# Mutating a helical minibinder against a purine NTP pyrophosphatase

A loop tyrosine, offering a ring to pack against and a hydroxyl to hydrogen-bond with, stands out on the target, a bacterial non-canonical purine NTP pyrophosphatase. The binder is an 89-residue minibinder. Every structure here, and every gain, loss or tie, is a computational estimate rather than a measurement.

Target sequence: MFIYLVTRNQGKLKAAQNAFTAAGIELRTVEKDYPEIQADTSLEIAKFTALQVTKELNYPAVREDHSLFIHALNYPGPYTNYIEKRVSPEKLLEILSHYSDRNGHFEVSTVYVEPSGETFEYTFQVPMTFGTEVKGENAKGWNGLIRLGEETRAITEYPEEERLHLWNQGYQKVADYLASKAQNLVCS

Starting binder: QEDEREERRRRDEREIEQLERVAEPLEREKDRVKKRIRSALRSSDGDNEESREELRELWALLKFLTEIIREVKKEIEELKRRIREREEQ

A model of the two together, with the target as the first chain:
């Protein structure tokens, strides 16, 4: 069995492979760019794209979207992709200097869709805190400021493999859902 | 070349639409923050450290939202300008 994974992000690809390989599910990436919408939640954003891909290819697809919430600001949320690309980590530190609260979290929504319209959705959170200085050279976006969970190092300070277990949670739930579906069909 | 120009125009128009959708909730939040600041300034019991901290946080949030909205609008106008220039050529 294979499914389409709608991403060009290598971190998301690795997290998905980590989850689906153990379940015997082959991932295939989509060659075409699909427009990303803005919506009120990451779930809506992920679902929109997964539905488009599934309808166009007439085959099951999975899509994931991430929202970062800075607790002091209750923002950027579902606008994270836009804001992170345009607000430097140095500028973010300047803004945060007016607040004592350095907590935040990622809200991550993973959506699986079949051509029939059957869907499976899962949303989870990854807690984080903002550091006081930018760590690492050539950090993407705010990664030099972000400390995940109980980790004291910024994302840029350790190998990606050490954090895949934080990001693969939604893909793992999709894999579990598909395994459960396959077992029910055999017993029927 | 004509297909390439039309494709670039469609991409720019889609990006404008996306940026407009980003701007709308920012403007609403900015208005809400302004109202909260006005309310806090009218309170006669607002002269303590907790109230002063709240006002500092509200002003910082207002500054942040104002700057982001300005950048979004600037990008929208730049994309519109590029579309106009291509159509004039």
């Amino acid at each position: 069995m294979f499914i389409y994974l709608v991403t060009r992000n290598q971190g998301k690809l690795k997290a998905a492979q980590n989850a689906f390989t153990a379940a015997g599910i082959e991932l295939r990436t989509v060659e075409k760019d699909y427009p990303e919408i803005q919506a009120d939640t990451s779930l809506e954003i992920a679902k929109f794209t997964a539905l488009q891909v599934t309808k166009e290819l007439n085959y099951p697809a999975v899509r994931e979207d991430h929202s970062l919430f800075i607790h002091a600001l209750n923002y950027p949320g579902p606008y994270t992709n836009y804001i992170e690309k345009r607000v430097s980590p140095e500028k973010l530190l300047e803004i945060l200097s007016h607040y004592s609260d350095r907590n935040g979290h990622f809200e991550v929504s993973t959506v699986y869709v079949e051509p029939s319209g059957e869907t499976f959705e899962y949303t989870f959170q990854v807690p984080m805190t903002f550091g006081t200085e930018v760590k690492g050279e050539n950090a993407k976006g705010w990664n030099g400021l972000i400390r995940l969970g109980e980790e004291t190092r910024a994302i840029t300070e350790y190998p990606e493999e050490e954090r895949l277990h934080l990001w693969n949670q939604g893909y793992q739930k999709v894999a579990d859902y598909l395994a459960s579906k396959a077992q029910n069909l055999v017993c029927s | 070349q004509e297909d390439e120009r039309e494709e670039r125009r469609r991409r720019d128009e889609r990006e404008i639409e996306q940026l407009e959708r980003v701007a709308e909730p920012l403007e609403r939040e900015k208005d809400r923050v302004k109202k909260r600041i006005r309310s806090a300034l009218r309170s006669s019991d607002g002269d303590n450290e907790e109230s002063r901290e709240e006002l500092r946080e509200l002003w910082a949030l207002l500054k942040f939202l104002t700057e982001i909205i300005r950048e979004v609008k600037k990008e929208i106008e730049e994309l519109k300008r590029r579309i106009r220039e291509r159509e004039e050529q």

Each step mutates the reference, meaning the best binder so far. The first reference is the starting design, which has no reliable placement on the target.

## Step 1: Leu19 to Tyr, Ala60 to Tyr

Binder Leu19 lies in helix 1 and Ala60 in helix 2, neither with assignable contacts. When both tyrosines are introduced, predicted binding holds about steady. The larger rings leave the placement unresolved, and the reference stays.

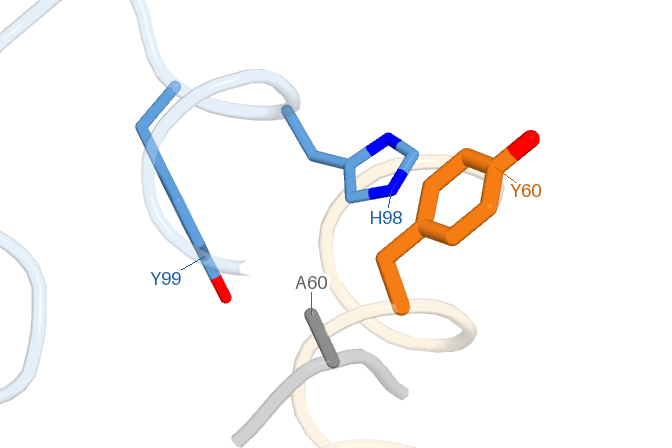
Ala60 to Tyr near target His98 and Tyr99, with the old side chain gray, the new one orange and target residues blue. Here and below, any dashes link polar atoms that lie close in one sampled model; the description keeps to bonds found in a majority of the models.

## Step 2: Gln18 to Asn, Leu26 to Asn

Both positions are in binder helix 1, with no known partners yet. The double asparagine variant gains greatly in predicted affinity and becomes the reference.

The binder now has a defined position. Its Asn18 hydrogen-bonds to the backbone of target Glu36 and Gln38 and rests against Ile37 and Gln38. Its Asn26 lies against target Tyr75 and hydrogen-bonds to it. Short amides plausibly pin the helix to two loops, though the contribution of each is unknown.

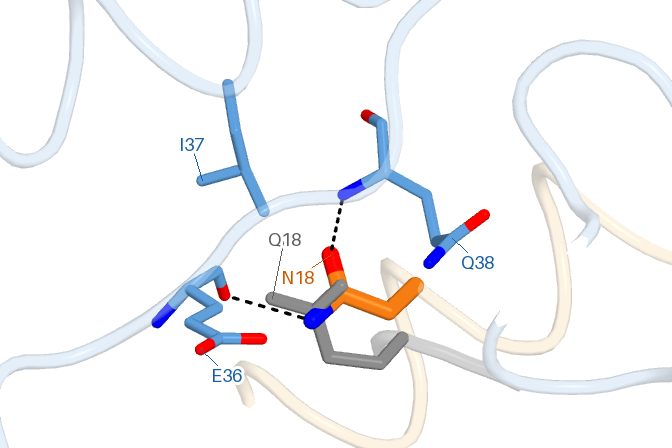
Gln18 to Asn with target Glu36, Ile37 and Gln38.

## Step 3: Arg14 to Glu, Glu75 to Gln

Binder Arg14, in helix 1, touches target Pro35. Binder Glu75, in helix 2, hydrogen-bonds to target Tyr82 and forms a salt bridge with Arg86. What these mutations do to modelled binding is weaken it sharply, so they are dropped. No dependable placement remains. Neutral glutamine cannot keep the salt bridge, but the charge reversal at 14 may also matter.

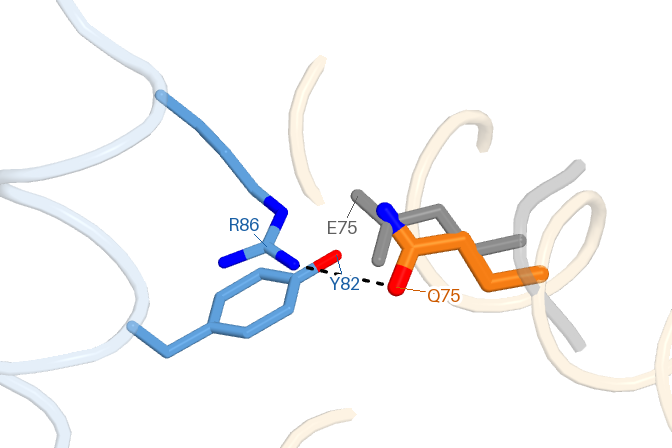
Glu75 to Gln with target Tyr82 and Arg86.

## Step 4: Phe64 to Ile, Glu75 to Phe

Binder Phe64, in helix 2, nestles among target Tyr75, Val87, Lys91 and Ile95, while binder Glu75 pairs with target Arg86. This pair is flagged as probably far looser than the reference in the prediction, and is discarded. The docking becomes uncertain, perhaps because a broad ring and a charge partner disappear together.

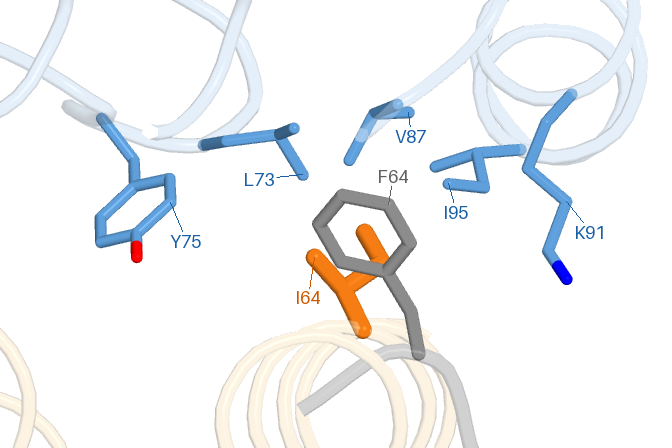
Phe64 to Ile with target Leu73, Tyr75, Val87, Lys91 and Ile95.

## Step 5: Leu19 to Ala, Glu75 to Pro

Binder Leu19 and Glu75 both touch target Tyr82, and the glutamate also engages Arg86. When alanine and proline replace them, computed binding declines steeply, and the reference stands. The variant has no clear position. Alanine offers less packing surface, and proline probably distorts helix 2 as well as removing the charge.

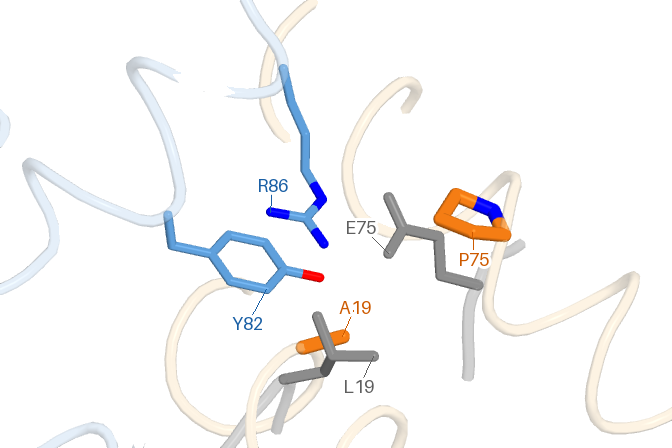
Glu75 to Pro and Leu19 to Ala with target Tyr82 and Arg86.

## Step 6: Glu15 to Asp, Phe64 to Tyr

Binder Glu15, in helix 1, only grazes target Arg86, whereas Phe64 fills the patch around target Val87 and Ile95. The variant loses much of its predicted affinity and is set aside. Its contacts cannot be trusted. Burying a hydroxyl in a mostly nonpolar patch could be costly, although the shorter acid may share the blame.

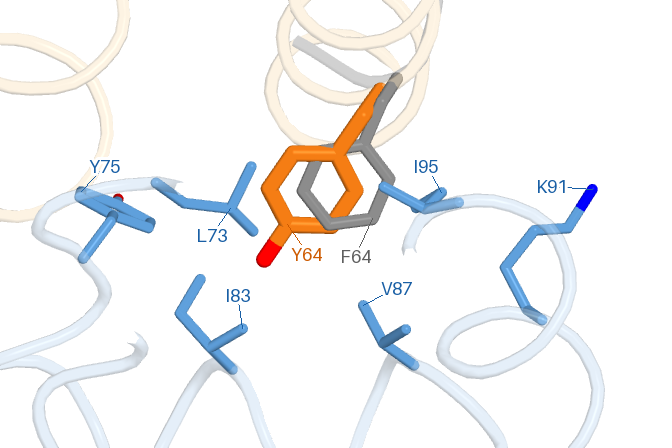
Phe64 to Tyr with target Leu73, Tyr75, Ile83, Val87, Lys91 and Ile95.

## Step 7: Ala60 to Phe, Phe64 to Asn

Binder Ala60 sits against target His98, one helical turn from where Phe64 meets the nonpolar patch. The effect on expected binding is a severe weakening, and neither mutation is kept. The binder no longer settles in place. Phenylalanine may crowd the histidine, while asparagine is probably too small and polar for the patch.

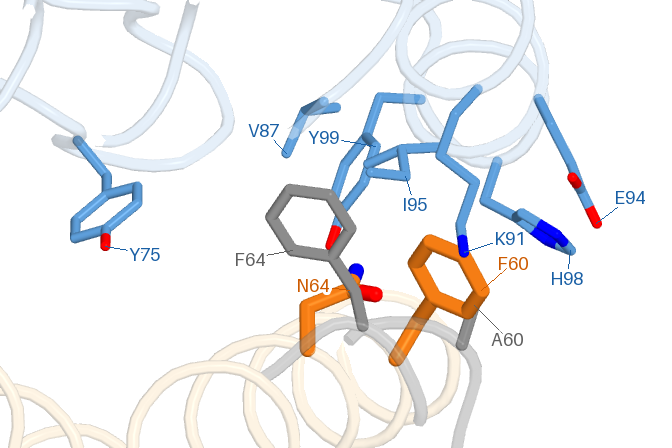
Phe64 to Asn and Ala60 to Phe with target Tyr75, Val87, Lys91, Glu94, Ile95, His98 and Tyr99.

## Step 8: Glu57 to Asp, Glu67 to Asn, Glu71 to Tyr

Along binder helix 2, Glu57 contacts target His98 and Tyr99, Glu67 forms a salt bridge with target Lys91, and Glu71 brushes target Tyr82. The prediction flags this trio as probably much looser, so the reference is unchanged. The placement is unreliable. Shorter reach at 57 and the loss of two negative charges are both possible causes.

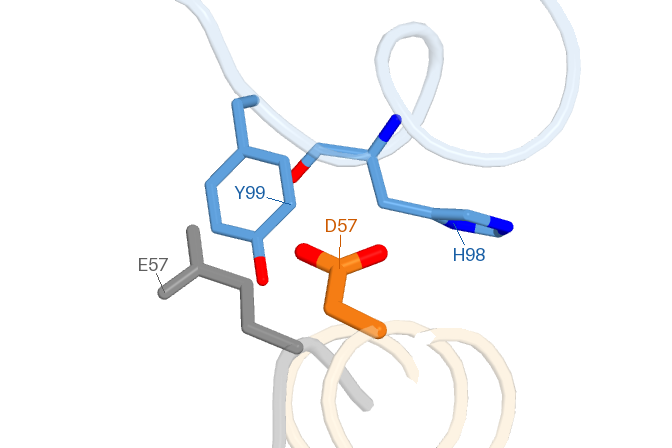
Glu57 to Asp with target His98 and Tyr99.

## Step 9: Pro25 to Glu, Glu57 to Arg, Lys63 to Tyr

Binder Pro25, in helix 1, leans on target Tyr79, and Glu57 on target His98 and Tyr99. Binder Lys63, in helix 2, has no consistent partner. When all three mutations enter the reference, predicted binding declines, and they are not retained.

Glu25 and Arg57 keep the old packing, Arg57 adds a backbone hydrogen bond to target Tyr99, and Tyr63 stays unengaged. Binder Asn18 trades packing against target Gln38 for packing and a hydrogen bond with Tyr82. The salt bridge from binder Glu67 to target Lys91 disappears, which may contribute to the decline.

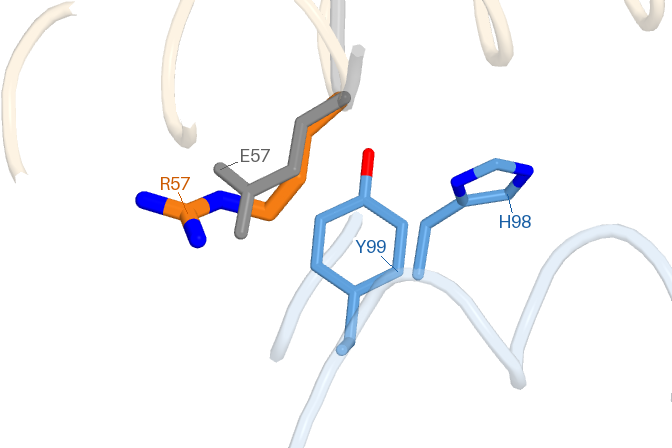
Glu57 to Arg with target His98 and Tyr99.

## Step 10: Arg21 to Gln, Phe64 to Arg

Binder Arg21, in helix 1, lies along target Gln38 and hydrogen-bonds to its backbone, while Phe64 occupies the nonpolar patch. This variant suffers a large loss of computed affinity and is dropped. No credible arrangement emerges. Arginine at 64 would put positive charge among hydrophobic groups and beside target Lys91, and glutamine at 21 may fall short of the loop.

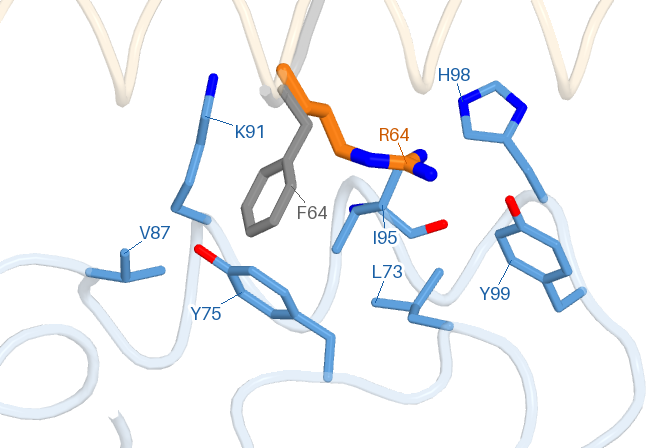
Phe64 to Arg, laid onto the earlier design's pose, with target Leu73, Tyr75, Val87, Lys91, Ile95, His98 and Tyr99.

## Step 11: Arg14 to Val, Asn18 to Thr, Glu75 to Tyr

Binder Arg14 and Asn18 hold the target loop from Pro35 to Gln38, and binder Glu75 engages target Tyr82 and Arg86. What the trio does to predicted binding is weaken it greatly, leaving the reference in place. Its position is undefined. Threonine lacks the amide that bonds to the loop, tyrosine lacks the charge, and two beta-branched residues may strain helix 1.

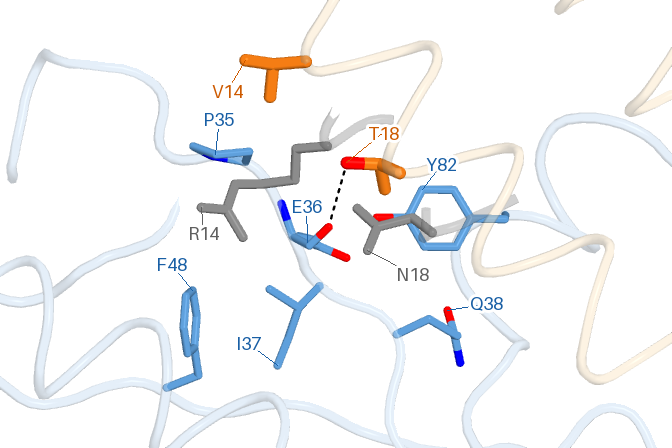
Asn18 to Thr and Arg14 to Val with target Pro35, Glu36, Ile37, Gln38, Phe48 and Tyr82.

## Step 12: Leu19 to Gln, Arg21 to Leu, Glu75 to Gln

Binder Leu19 touches target Tyr82, Arg21 bonds to target Gln38, and Glu75 pairs with target Arg86. This set is flagged as probably far looser in the model and is discarded. No contacts can be assigned. Every replacement of Glu75 so far accompanies a large loss, suggesting that its charge matters, though it never changes alone.

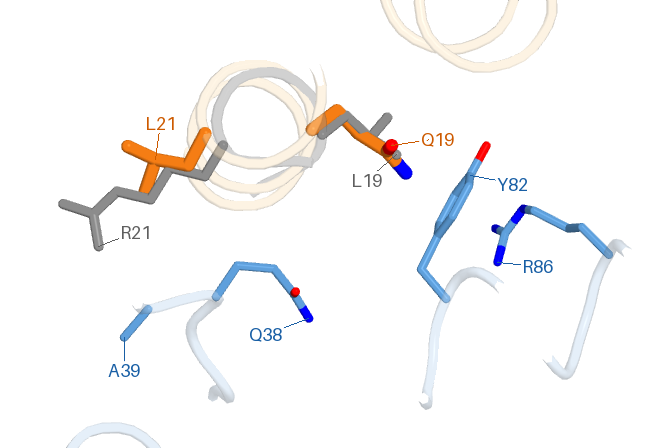
Arg21 to Leu and Leu19 to Gln, laid onto the earlier design's pose, with target Gln38, Ala39, Tyr82 and Arg86.

## Step 13: Asn18 to Gln, Glu67 to Gln

Binder Asn18 bonds to the backbone of target Glu36 and Gln38, and binder Glu67 pairs with target Lys91. When both become glutamine, modelled binding declines sharply, and the reference stays.

Gln18 still touches target Ile37 and bonds to Gln38, but loses the bond to Glu36. Binder Arg14 leaves target Pro35, and Gln67 only skims Lys91. An extra methylene seems to spoil the fit to the loop, although the missing salt bridge may count too.

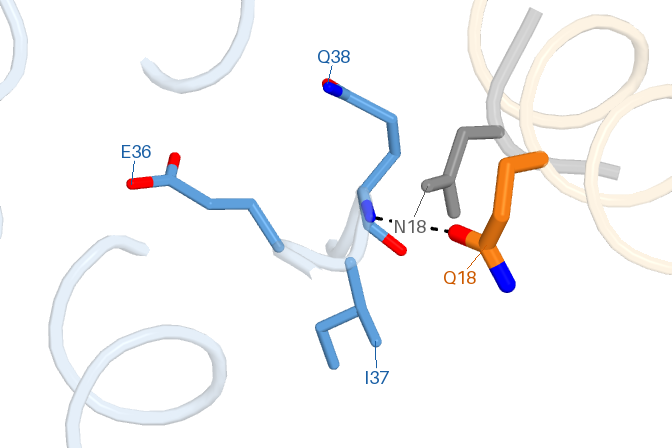
Asn18 to Gln with target Glu36, Ile37 and Gln38.

## Step 14: Pro25 to Thr, Glu57 to Trp

Binder Pro25 meets target Tyr79, and Glu57 meets target His98 and Tyr99. The variant loses heavily in predicted affinity and is not kept. With no trustworthy complex, the cause is open: tryptophan may be too bulky here, or threonine may suit the helix poorly.

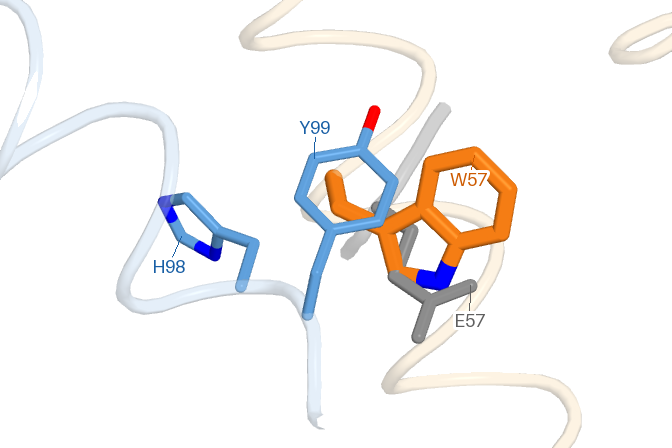
Glu57 to Trp with target His98 and Tyr99.

## Step 15: Pro25 to Asn, Glu57 to Gln

Binder Pro25 again starts against target Tyr79, and Glu57 against target His98 and Tyr99. What the two amides do to computed binding is strengthen it greatly, and this becomes the reference.

Both keep the old packing, and Gln57 adds a hydrogen bond to the backbone of target His98. Binder Asn18 gains contact with target Tyr82, binder Val22 reaches target Tyr79, and binder Arg28 forms a salt bridge with target Asp40. Binder Ile68 leaves target Tyr75. Glutamine's side chain can donate a hydrogen bond, unlike glutamate's, and removing proline may relax helix 1. Either could underlie the gain.

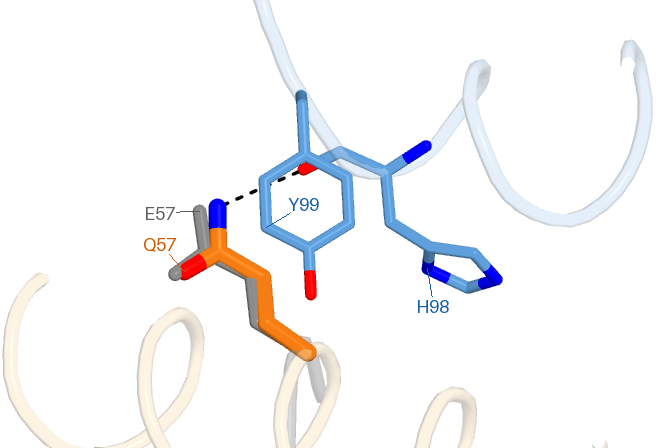
Glu57 to Gln with target His98 and Tyr99.

## Step 16: Glu15 to Tyr, Asn26 to Met

Binder Glu15 now hydrogen-bonds to target Tyr82, as binder Asn26 does to target Tyr75. The prediction flags this pair as probably much looser than the reference, and it is dropped.

Tyr15 still touches target Tyr82 but bonds to Arg86 instead. Met26 contacts target Tyr75 and Ile83 without a hydrogen bond. Binder Phe64 and Leu65 both lose that tyrosine, and binder Arg28 loses its salt bridge. The larger side chains may be prying neighboring contacts apart.

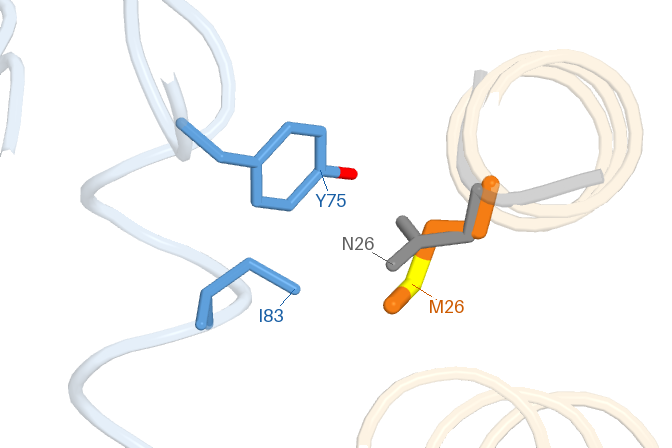
Asn26 to Met with target Tyr75 and Ile83.

## Step 17: Arg9 to Ile, Glu17 to His, Leu61 to Phe

Binder Arg9 and Glu17, in helix 1, make no lasting target contact, while Leu61, in helix 2, touches target Leu73. When the three mutations are introduced, predicted binding improves, and all are carried forward.

Phe61 spans target Leu73 and Tyr75, and binder Ile68 picks up target Ile83. Ile9 and His17 remain unengaged, so broader aromatic packing is the likeliest explanation, though no variant isolates it.

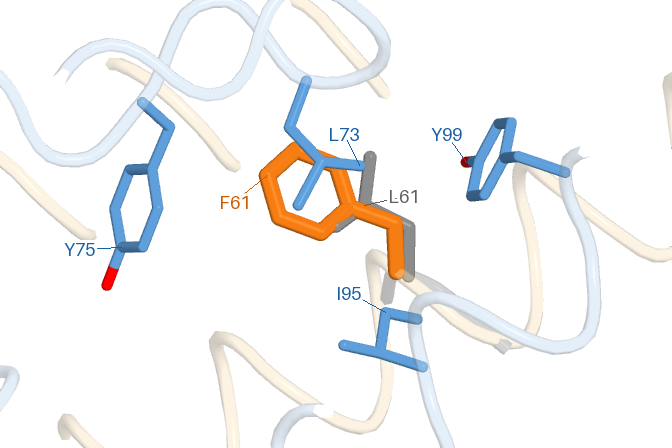
Leu61 to Phe with target Leu73, Tyr75, Ile95 and Tyr99.

## The final design

The step 17 design is the best overall, with a confidently modelled interface and far stronger predicted binding than the start. It carries Arg9 to Ile, Glu17 to His, Gln18 to Asn, Pro25 to Asn, Leu26 to Asn, Glu57 to Gln and Leu61 to Phe.

Final binder: QEDEREERIRRDEREIHNLERVAENNEREKDRVKKRIRSALRSSDGDNEESREELRQLWAFLKFLTEIIREVKKEIEELKRRIREREEQ

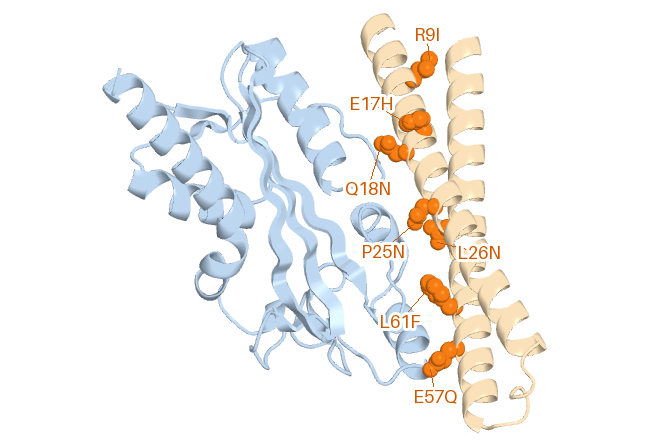
The whole final complex, with the target pale blue, the binder pale orange and side chains that differ from the start as orange spheres.

## What this target wants

Because mutations come in groups, preferences at single positions are inferences. The predictions favor amides of the right length against the target's backbone and loop tyrosine: binder Asn18 for target Glu36 and Gln38, Asn26 for target Tyr75, and Gln57 for target His98. Binder Glu15, Leu19, Val22 and Asn25 together cover target Tyr79 and Tyr82.

On helix 2, they favor a nonpolar core of Phe61, Phe64, Leu65 and Ile68 over target Leu73, Tyr75, Ile83, Val87 and Ile95, with a small Ala60 beside target His98. Complementary charges complete the interface, pairing binder Glu75 with target Arg86, and binder Arg21 and Arg28 with target Asp40.

The predictions disfavor combinations that replace the binder's Phe64, even with tyrosine, remove the acid at 75, alter the asparagine at 18 or 26, or put aspartate, arginine or tryptophan at 57.